# A nanobody against a Chloroflexota nucleotidyltransferase domain

The target was a nucleotidyltransferase domain-containing protein from a Chloroflexota bacterium. The site spanned several strands, neighbouring helices and a stretch near the C-terminus, mixing hydrophobic and charged side chains.

Target sequence: MKRHLSAIGSGDSGEVTVPVLPTATLQRFRRIFAAYPELNKVVLYGSRATGKAKPRSDIDLATIGIVDDYRLGRLALDLEDMPIPQKCDLTAYESIRYAPFKRHIDNFGITIYERGDLSRFTPSA

Starting nanobody (VHH): QVQLVESGGGLVQAGGSLRLSCAASGYTFSISAMGWFRQAPGKEREGVAAMSSYTDSTLYADSVKGRFTISRDKGKNTVYLQMDSLKPEDTATYYCAALVPLTIRDSALQWGQGTQVTVSS

The predicted pose of the binder on its target:
């Protein structure tokens, strides 16, 4: 049995996985994120992504696609209204200038939401 | 890691119907879209239909519009392709594909092993 990851697949543990976050929390996130058409991806990083989180650890999220500070602030407020005890820290990935931080996200980040790009299924011709 | 298993292929006469299924397992929360490609012998693999995992958005090849319908289980990682009014030119190996993250910036299609559909005249 491999170590738990916080995100749960609906398969079994034959594969992997302690959830990075409870399933109900991930489903609530998906509903909130889907309301933002410009939001391409949300990546969980930090202790929850590396397996070092405690129950009360913050939920560290990086967004890809939202370039408008007002829209990012709106999303942060929507996350703050969630009925969970943890604090959600929200950062635009595109705004990160400190290379070690960006590498941490690149290397250890777990994508918890991605807007489906149906053009990847574009029929030939 | 995501694994895809297709089922439902077979031999059918022109004008008939088949329903393909694709079940995803593994780390399926990150799948953002699923769809179907097909490849006939000697031809390039082509997209057939796709559906977003989070919305009701769909995409169809022109050659199958009105005849094929993609759908999914509610809240689930199984997609279906209902194929009606089948024609001999629909004969192909049909592959399920799922769009999953590869890195923070890149996503890739994960592929099933394929299921054969043969439409006889």
């Amino acid at each position: 049995m491999k170590r738990h990851l916080s995100a749960i697949g609906s398969g079994d543990s034959g594969e992997v996985t302690v959830p990075v976050l409870p399933t109900a929390t991930l489903q609530r996130f998906r509903r909130i994120f889907a309301a933002y058409p410009e939001l391409n991806k949300v990546v969980l990083y930090g202790s929850r992504a590396t397996g070092k989180a405690k129950p009360r650890s913050d939920i560290d999220l990086a967004t890809i696609g939202i370039v408008d500070d007002y829209r990012l602030g709106r999303l942060a407020l929507d996350l703050e209204d969630m009925p969970i005890p943890q604090k959600c820290d929200l950062t635009a990935y595109e705004s990160i200038r400190y290379a070690p931080f960006k590498r941490h996200i690149d290397n250890f980040g777990i994508t918890i939401y991605e807007r489906g790009d149906l053009s990847r299924f574009t029929p030939s011709a | 890691q995501v694994q895809l298993v297709e089922s439902g292929g077979g031999l059918v006469q022109a004008g008939g119907s088949l329903r393909l299924s694709c079940a995803a397992s593994g780390y399926t929360f990150s799948i953002s879209a699923m769809g179907w490609f097909r490849q006939a012998p000697g031809k390039e693999r082509e997209g057939v239909a796709a559906m977003s995992s989070y919305t009701d958005s769909t995409l169809y090849a022109d050659s199958v519009k009105g005849r094929f319908t993609i759908s999914r289980d509610k809240g689930k990682n199984t997609v279906y392709l209902q194929m009606d009014s089948l024609k001999p030119e629909d004969t192909a190996t049909y592959y399920c594909a799922a769009l999953v993250p590869l890195t923070i910036r890149d996503s890739a299609l994960q592929w099933g092993q394929g299921t054969q559909v043969t439409v006889s005249s």

All structures and binding outcomes here were computed rather than measured. Numbering runs sequentially along each chain and follows no antibody scheme. Every edit was made in the binder, whose three recognition loops are called CDRs.

## CDR3 and the patch around target Phe121

Round 1 tried Ala50Val/Pro101Val. Binder Ala50, in CDR2, had rested against target Phe121, and Pro101, in CDR3, against target Thr111. Predicted binding went down sharply from the starting design. No reliable pose emerged. Valine may have crowded the aromatic ring, or losing proline may have loosened the loop; the effects could not be separated.

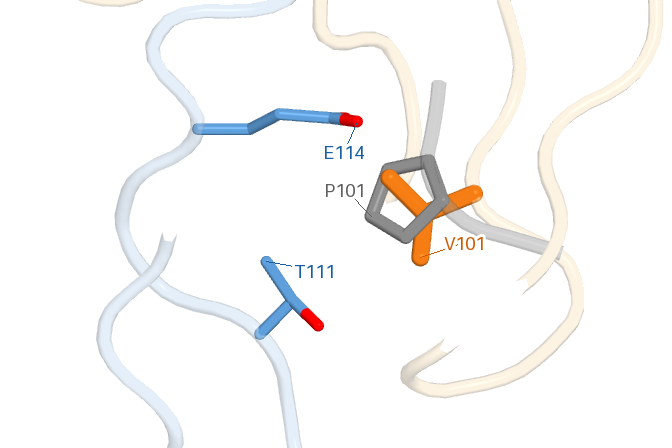
Pro101Val near target Thr111 and Glu114, with the old side chain gray, the new one orange and target residues blue. These views use one predicted model apiece and draw its polar contacts as dashes; only those that persist from model to model count as bonds in the text.

Round 2 tried Val100Pro/Leu109Ser, both in CDR3. Val100 had only grazed target Glu114, while Leu109 lay against target Phe121. The pair gave a far worse predicted binder, which could not be placed with confidence. Proline might have distorted the backbone, and serine offers an aromatic ring little hydrophobic surface.

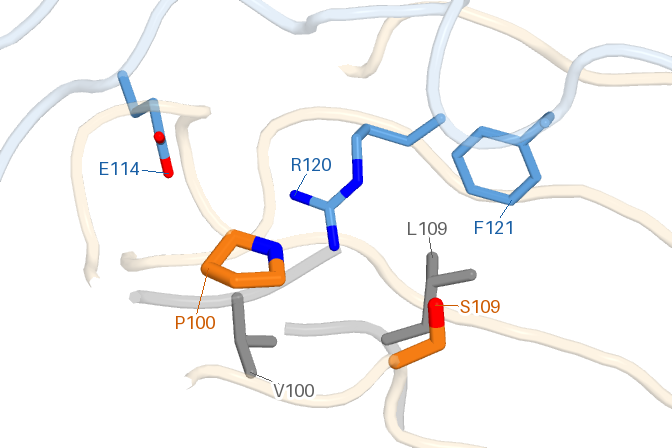
Val100Pro/Leu109Ser laid onto the earlier pose, with target Glu114, Arg120 and Phe121.

Round 3 tried Thr55Ser/Val100Pro. Thr55, in CDR2, had no consistent target contact, and Val100 only its marginal one. Carrying these edits, the binder was expected to attach far less firmly, and its position was uncertain. Proline at 100, shared with round 2, became the likely culprit, although it was never tried alone.

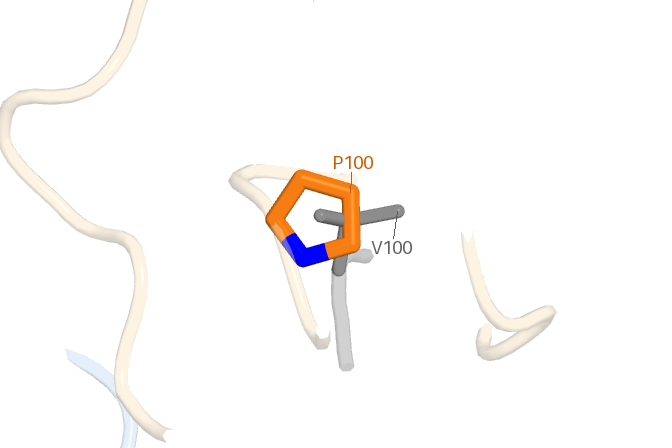
Val100Pro, with no target residue close enough to draw.

Round 4 tried Arg105Tyr in CDR3, where arginine had leaned on target Tyr93. Relative to the starting design, the modelled interaction was neither clearly stronger nor weaker. Tyrosine met the same ring, suggesting that either large side chain could supply this contact. The starting sequence remained the best design so far.

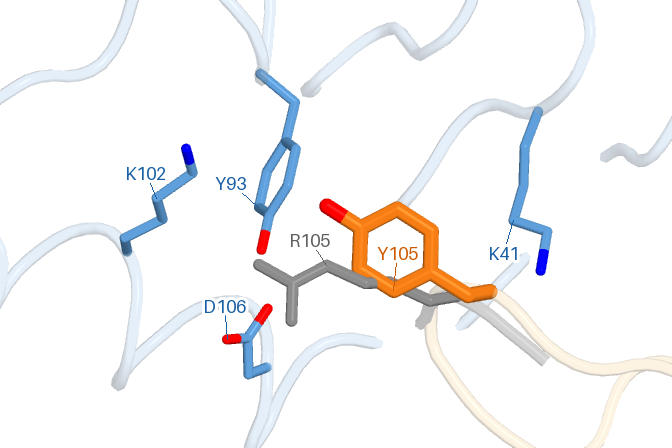
Arg105Tyr with target Lys41, Tyr93, Lys102 and Asp106.

Round 5 tried Leu99Glu in CDR3, where leucine had touched target Asp117, Arg120 and Phe121. Predicted binding went up, and the edit was carried forward. Glutamate kept those contacts, adding a salt bridge to Arg120 and a hydrogen bond to the Asp117 backbone. Elsewhere, binder Tyr54 gained a hydrogen bond to target Arg30, binder Leu59 reached target Thr122, and binder Arg105 paired with target Asp106. In this particular design, the gains together may have outweighed repulsion from target Glu114 and Asp117.

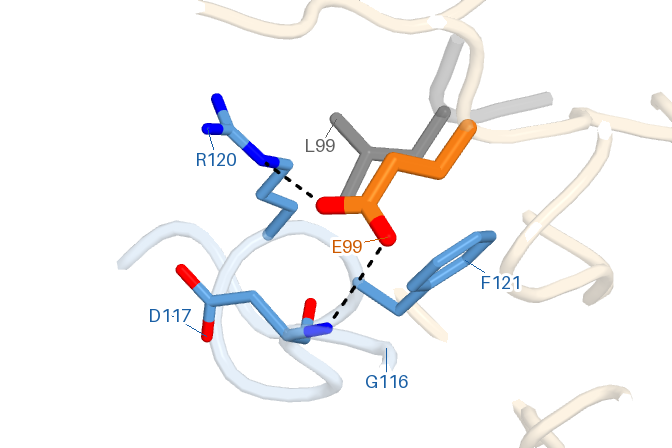
Leu99Glu with target Gly116, Asp117, Arg120 and Phe121.

## CDR1 and the CDR3 contacts

Round 6 tried Phe29Trp/Leu109Asp. Phe29, in CDR1, had nestled among target Leu26, Arg30 and Ile112, its backbone hydrogen-bonded to Arg30. Binder Leu109 had covered target Arg120 and Phe121. The result was a far worse predicted binder than the best design so far, with no dependable pose. Tryptophan may have been too large, or aspartate too costly to bury beside an aromatic ring.

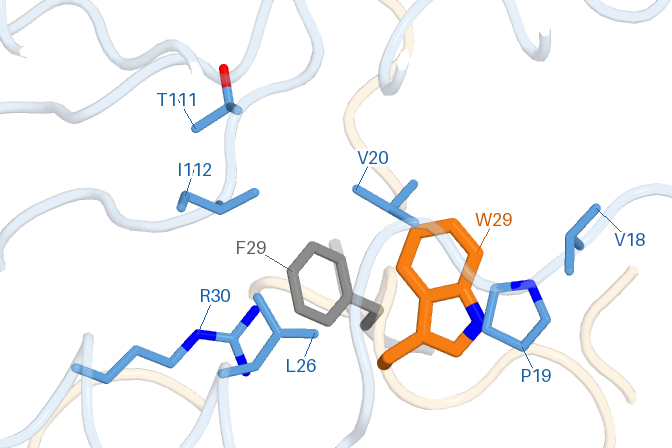
Phe29Trp among target residues including Val20, Leu26, Arg30 and Ile112.

Round 7 tried Asp106Pro in CDR3, where the binder's aspartate had just brushed target Lys41. With proline, the binder was expected to attach much less firmly. No trustworthy complex was available to explain this. Proline restricts the backbone and removes its amide hydrogen, so a changed loop shape was a plausible cause.

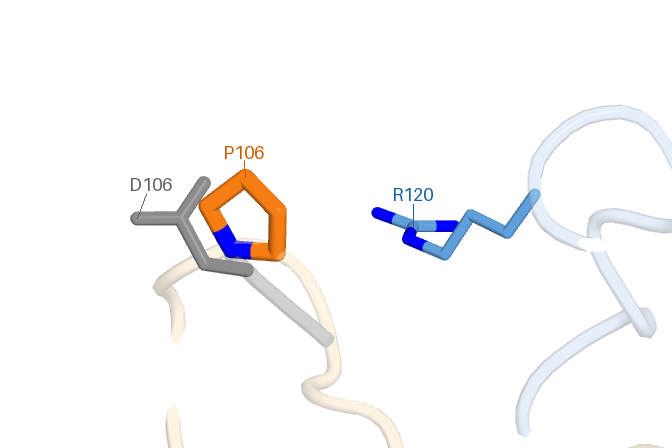
Asp106Pro with target Arg120.

Round 8 tried Arg105Gly. The arginine had packed against and hydrogen-bonded to target Tyr93, and formed a salt bridge with target Asp106. Relative to the best design so far, the predicted interaction was far weaker, and the pose was unresolved. Since tyrosine had been tolerated earlier, lost bulk or added flexibility probably mattered more than lost charge.

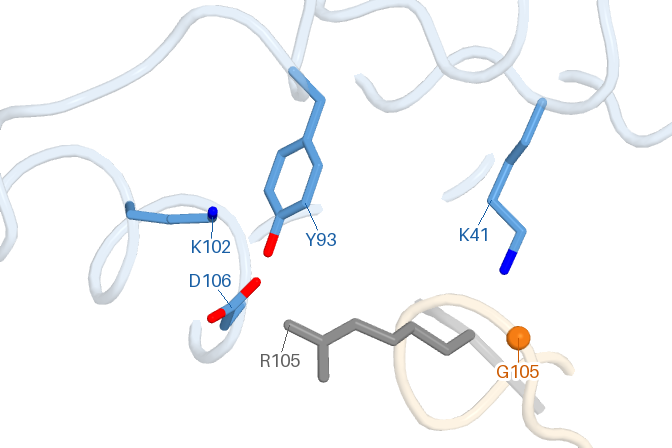
Arg105Gly with target Lys41, Tyr93, Lys102 and Asp106.

Round 9 tried Ala33Met/Gly35Asp in CDR1. Ala33 had sat against target Phe121, which Gly35 scarcely reached. Predicted binding fell steeply, leaving no convincing arrangement. These small residues may have left room for the ring that added bulk or charge took away.

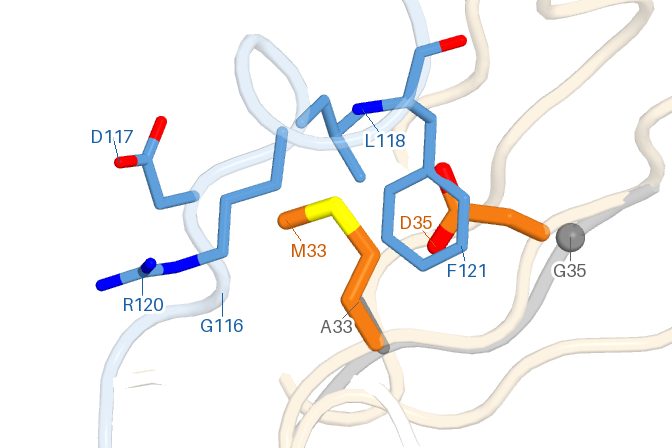
Ala33Met/Gly35Asp laid onto the earlier pose, with target residues including Leu118, Arg120 and Phe121.

Round 10 tried Ser30Asn/Ile104Val. Ser30, in CDR1, had lacked a steady partner. Ile104, in CDR3, had touched target Val43, Tyr93 and Asp106, its backbone hydrogen-bonded to target Lys41. The pair made a better predicted binder, and both edits were kept alongside Leu99Glu.

Asn30 hydrogen-bonded to the backbone of target Thr111. Val104 traded target Tyr93 for Ile105 and retained the other contacts. Binder Ser32 and Ser52 gained hydrogen bonds to target Glu114 and the Arg115 backbone, respectively, while binder Phe29 stopped packing against target Arg30. Asparagine's reach or valine's smaller size may have improved the fit, but neither was tested alone.

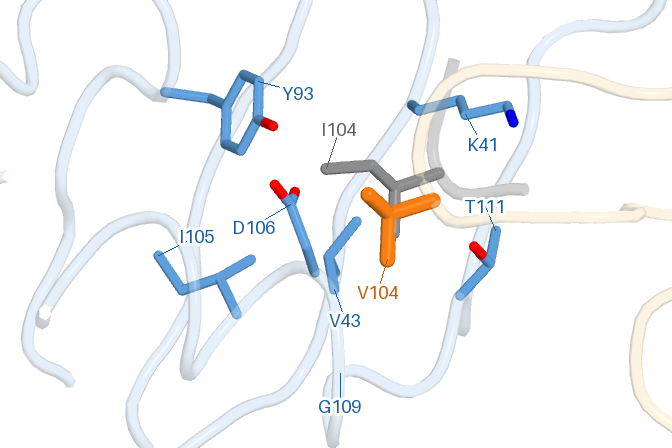
Ile104Val with target residues including Lys41, Val43, Tyr93, Ile105 and Asp106.

## CDR2 and the target's C-terminal stretch

Round 11 tried Tyr54Lys in CDR2. Tyrosine had hydrogen-bonded to target Arg30 and lain against Arg30, Tyr113 and Glu114. Carrying lysine, the binder was predicted to hold far less firmly. Lysine touched target Arg30, Tyr113 and Arg115, but lost the hydrogen bond and put a positive charge beside Arg30. Repulsion and the missing ring probably both hurt.

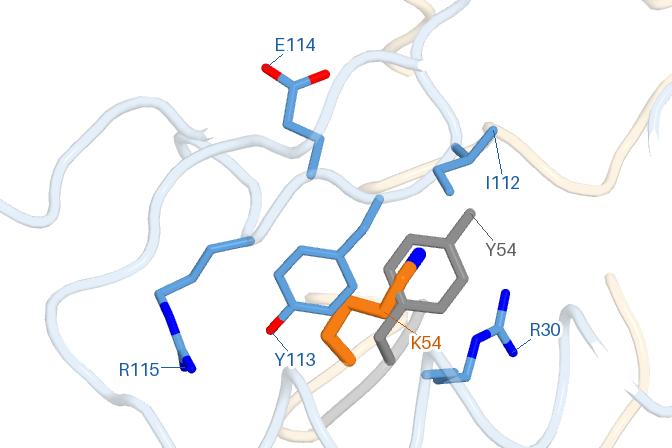
Tyr54Lys with target Arg30, Ile112, Tyr113, Glu114 and Arg115.

Round 12 tried Leu59Met/Leu109Phe. Leu59, in CDR2, had contacted target Leu118 and Thr122, while Leu109 met target Arg120 and Phe121. Against the best design so far, the computed interaction was weaker. Both replacements kept those partners, and methionine added target Ser119. However, binder Glu99 and Val104 lost packing against target Arg120 and Val43, respectively, and binder Arg105 lost its hydrogen bond to target Tyr93. Either replacement may have nudged CDR3 out of place.

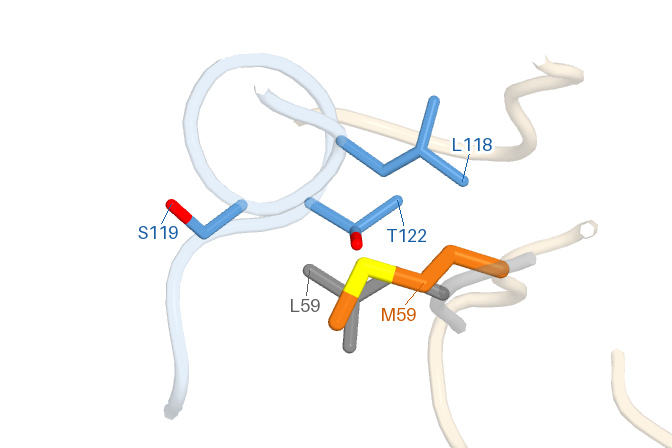
Leu59Met with target Leu118, Ser119 and Thr122.

Round 13 tried Glu99Leu, restoring the original residue. Glutamate had touched target Gly116, Arg120 and Phe121, holding its salt bridge and hydrogen bond despite nearby negative charges. Predicted binding stayed about level, so glutamate was retained. Leucine packed against target Asp117, Arg120 and Phe121, while binder Ser52 lost its hydrogen bond and binder Leu109 its contact with target Arg120. Glutamate's earlier advantage apparently depended on the rest of the design, for reasons the contacts did not reveal.

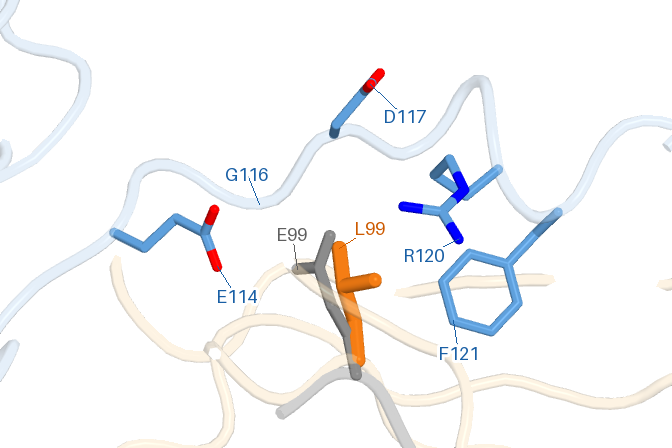
Glu99Leu with target Glu114, Gly116, Asp117, Arg120 and Phe121.

Round 14 tried Ser52Arg/Tyr54Arg in CDR2. Serine had hydrogen-bonded to the backbone of target Arg115, and tyrosine had engaged target Arg30, Tyr113 and Glu114. This was a far worse predicted binder, without a credible pose. Arginine at 54 may have repelled target Arg30, as suspected for lysine, though crowding at 52 could also have contributed.

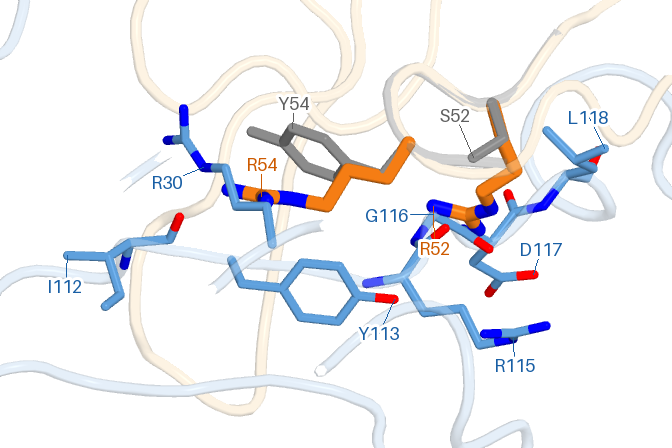
Ser52Arg/Tyr54Arg laid onto the earlier pose, with target residues including Arg30, Tyr113 and Arg115.

Round 15 tried Ser32Thr in CDR1, where serine had touched and hydrogen-bonded to target Glu114. With threonine, the binder was expected to attach less firmly. The packing survived but the hydrogen bond did not, perhaps because the extra methyl group turned the hydroxyl away. Binder Phe29 also shifted from target Ile112 to Ile110, and binder Ser52 lost its hydrogen bond. A new salt bridge from binder Asp106 to target Arg120 apparently could not compensate.

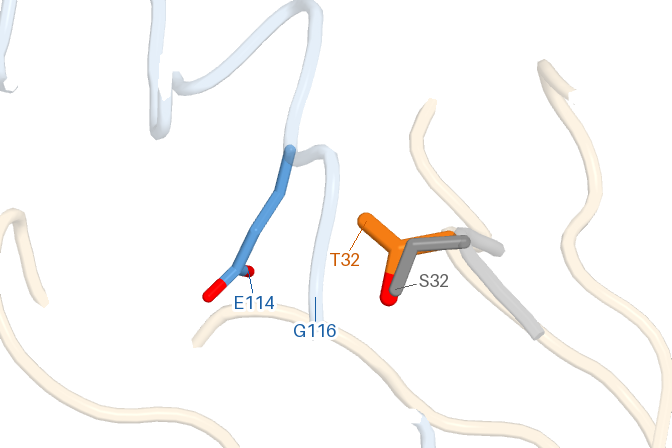
Ser32Thr with target Glu114 and Gly116.

Round 16 tried Thr55Ile in CDR2, where threonine had only skimmed target Ala34 and Arg115. Relative to the best design so far, the predicted interaction was stronger, and the edit was kept. Isoleucine packed against both residues, probably because its larger hydrocarbon surface filled a gap. Binder Ala50 gained contact with target Leu118, and binder Ser52 moved its hydrogen bond from the backbone of target Arg115 to that of Gly116.

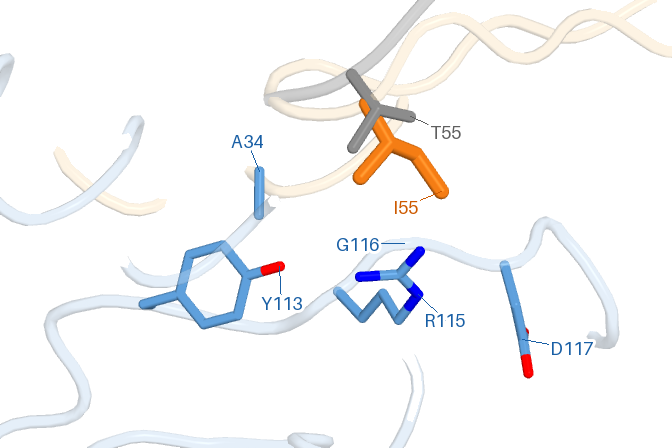
Thr55Ile with target Ala34, Tyr113, Arg115, Gly116 and Asp117.

## The whole interface

The best design overall carried Ser30Asn/Thr55Ile/Leu99Glu/Ile104Val. It was predicted to bind far better than the start, with a confidently modelled interface.

Final sequence: QVQLVESGGGLVQAGGSLRLSCAASGYTFNISAMGWFRQAPGKEREGVAAMSSYIDSTLYADSVKGRFTISRDKGKNTVYLQMDSLKPEDTATYYCAAEVPLTVRDSALQWGQGTQVTVSS

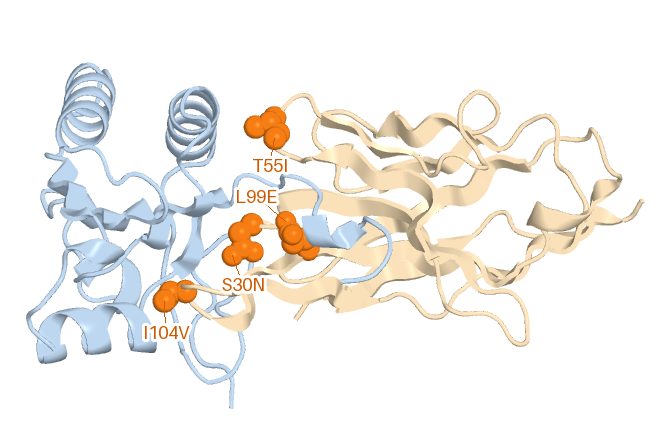
The final complex, with the target pale blue, the binder pale orange and changed side chains as orange spheres.

The predictions favored surrounding target Phe121 with the binder's small Ala33 and Ala50 and hydrophobic Phe37, Leu59 and Leu109. Binder position 99 accepted glutamate or leucine. They also favored keeping aromatic Phe29 and Tyr54 near target Arg30, hydrophobic Ile55 beside target Ala34, and small Ser32 at target Glu114. Binder Asn30 and Ser52 supplied hydrogen bonds to the target backbone, though Asn30 was favored only jointly with Val104.

In CDR3, they favored a backbone able to engage target Lys41, a branched hydrophobic residue at 104, and a large side chain at 105 against target Tyr93. They argued against positive charge at binder position 54, threonine at 32, glycine at 105, and proline at 106 or, probably, 100. Added bulk around target Phe121 and polar replacements for binder Leu109 also looked unfavorable, although that evidence came only from paired edits.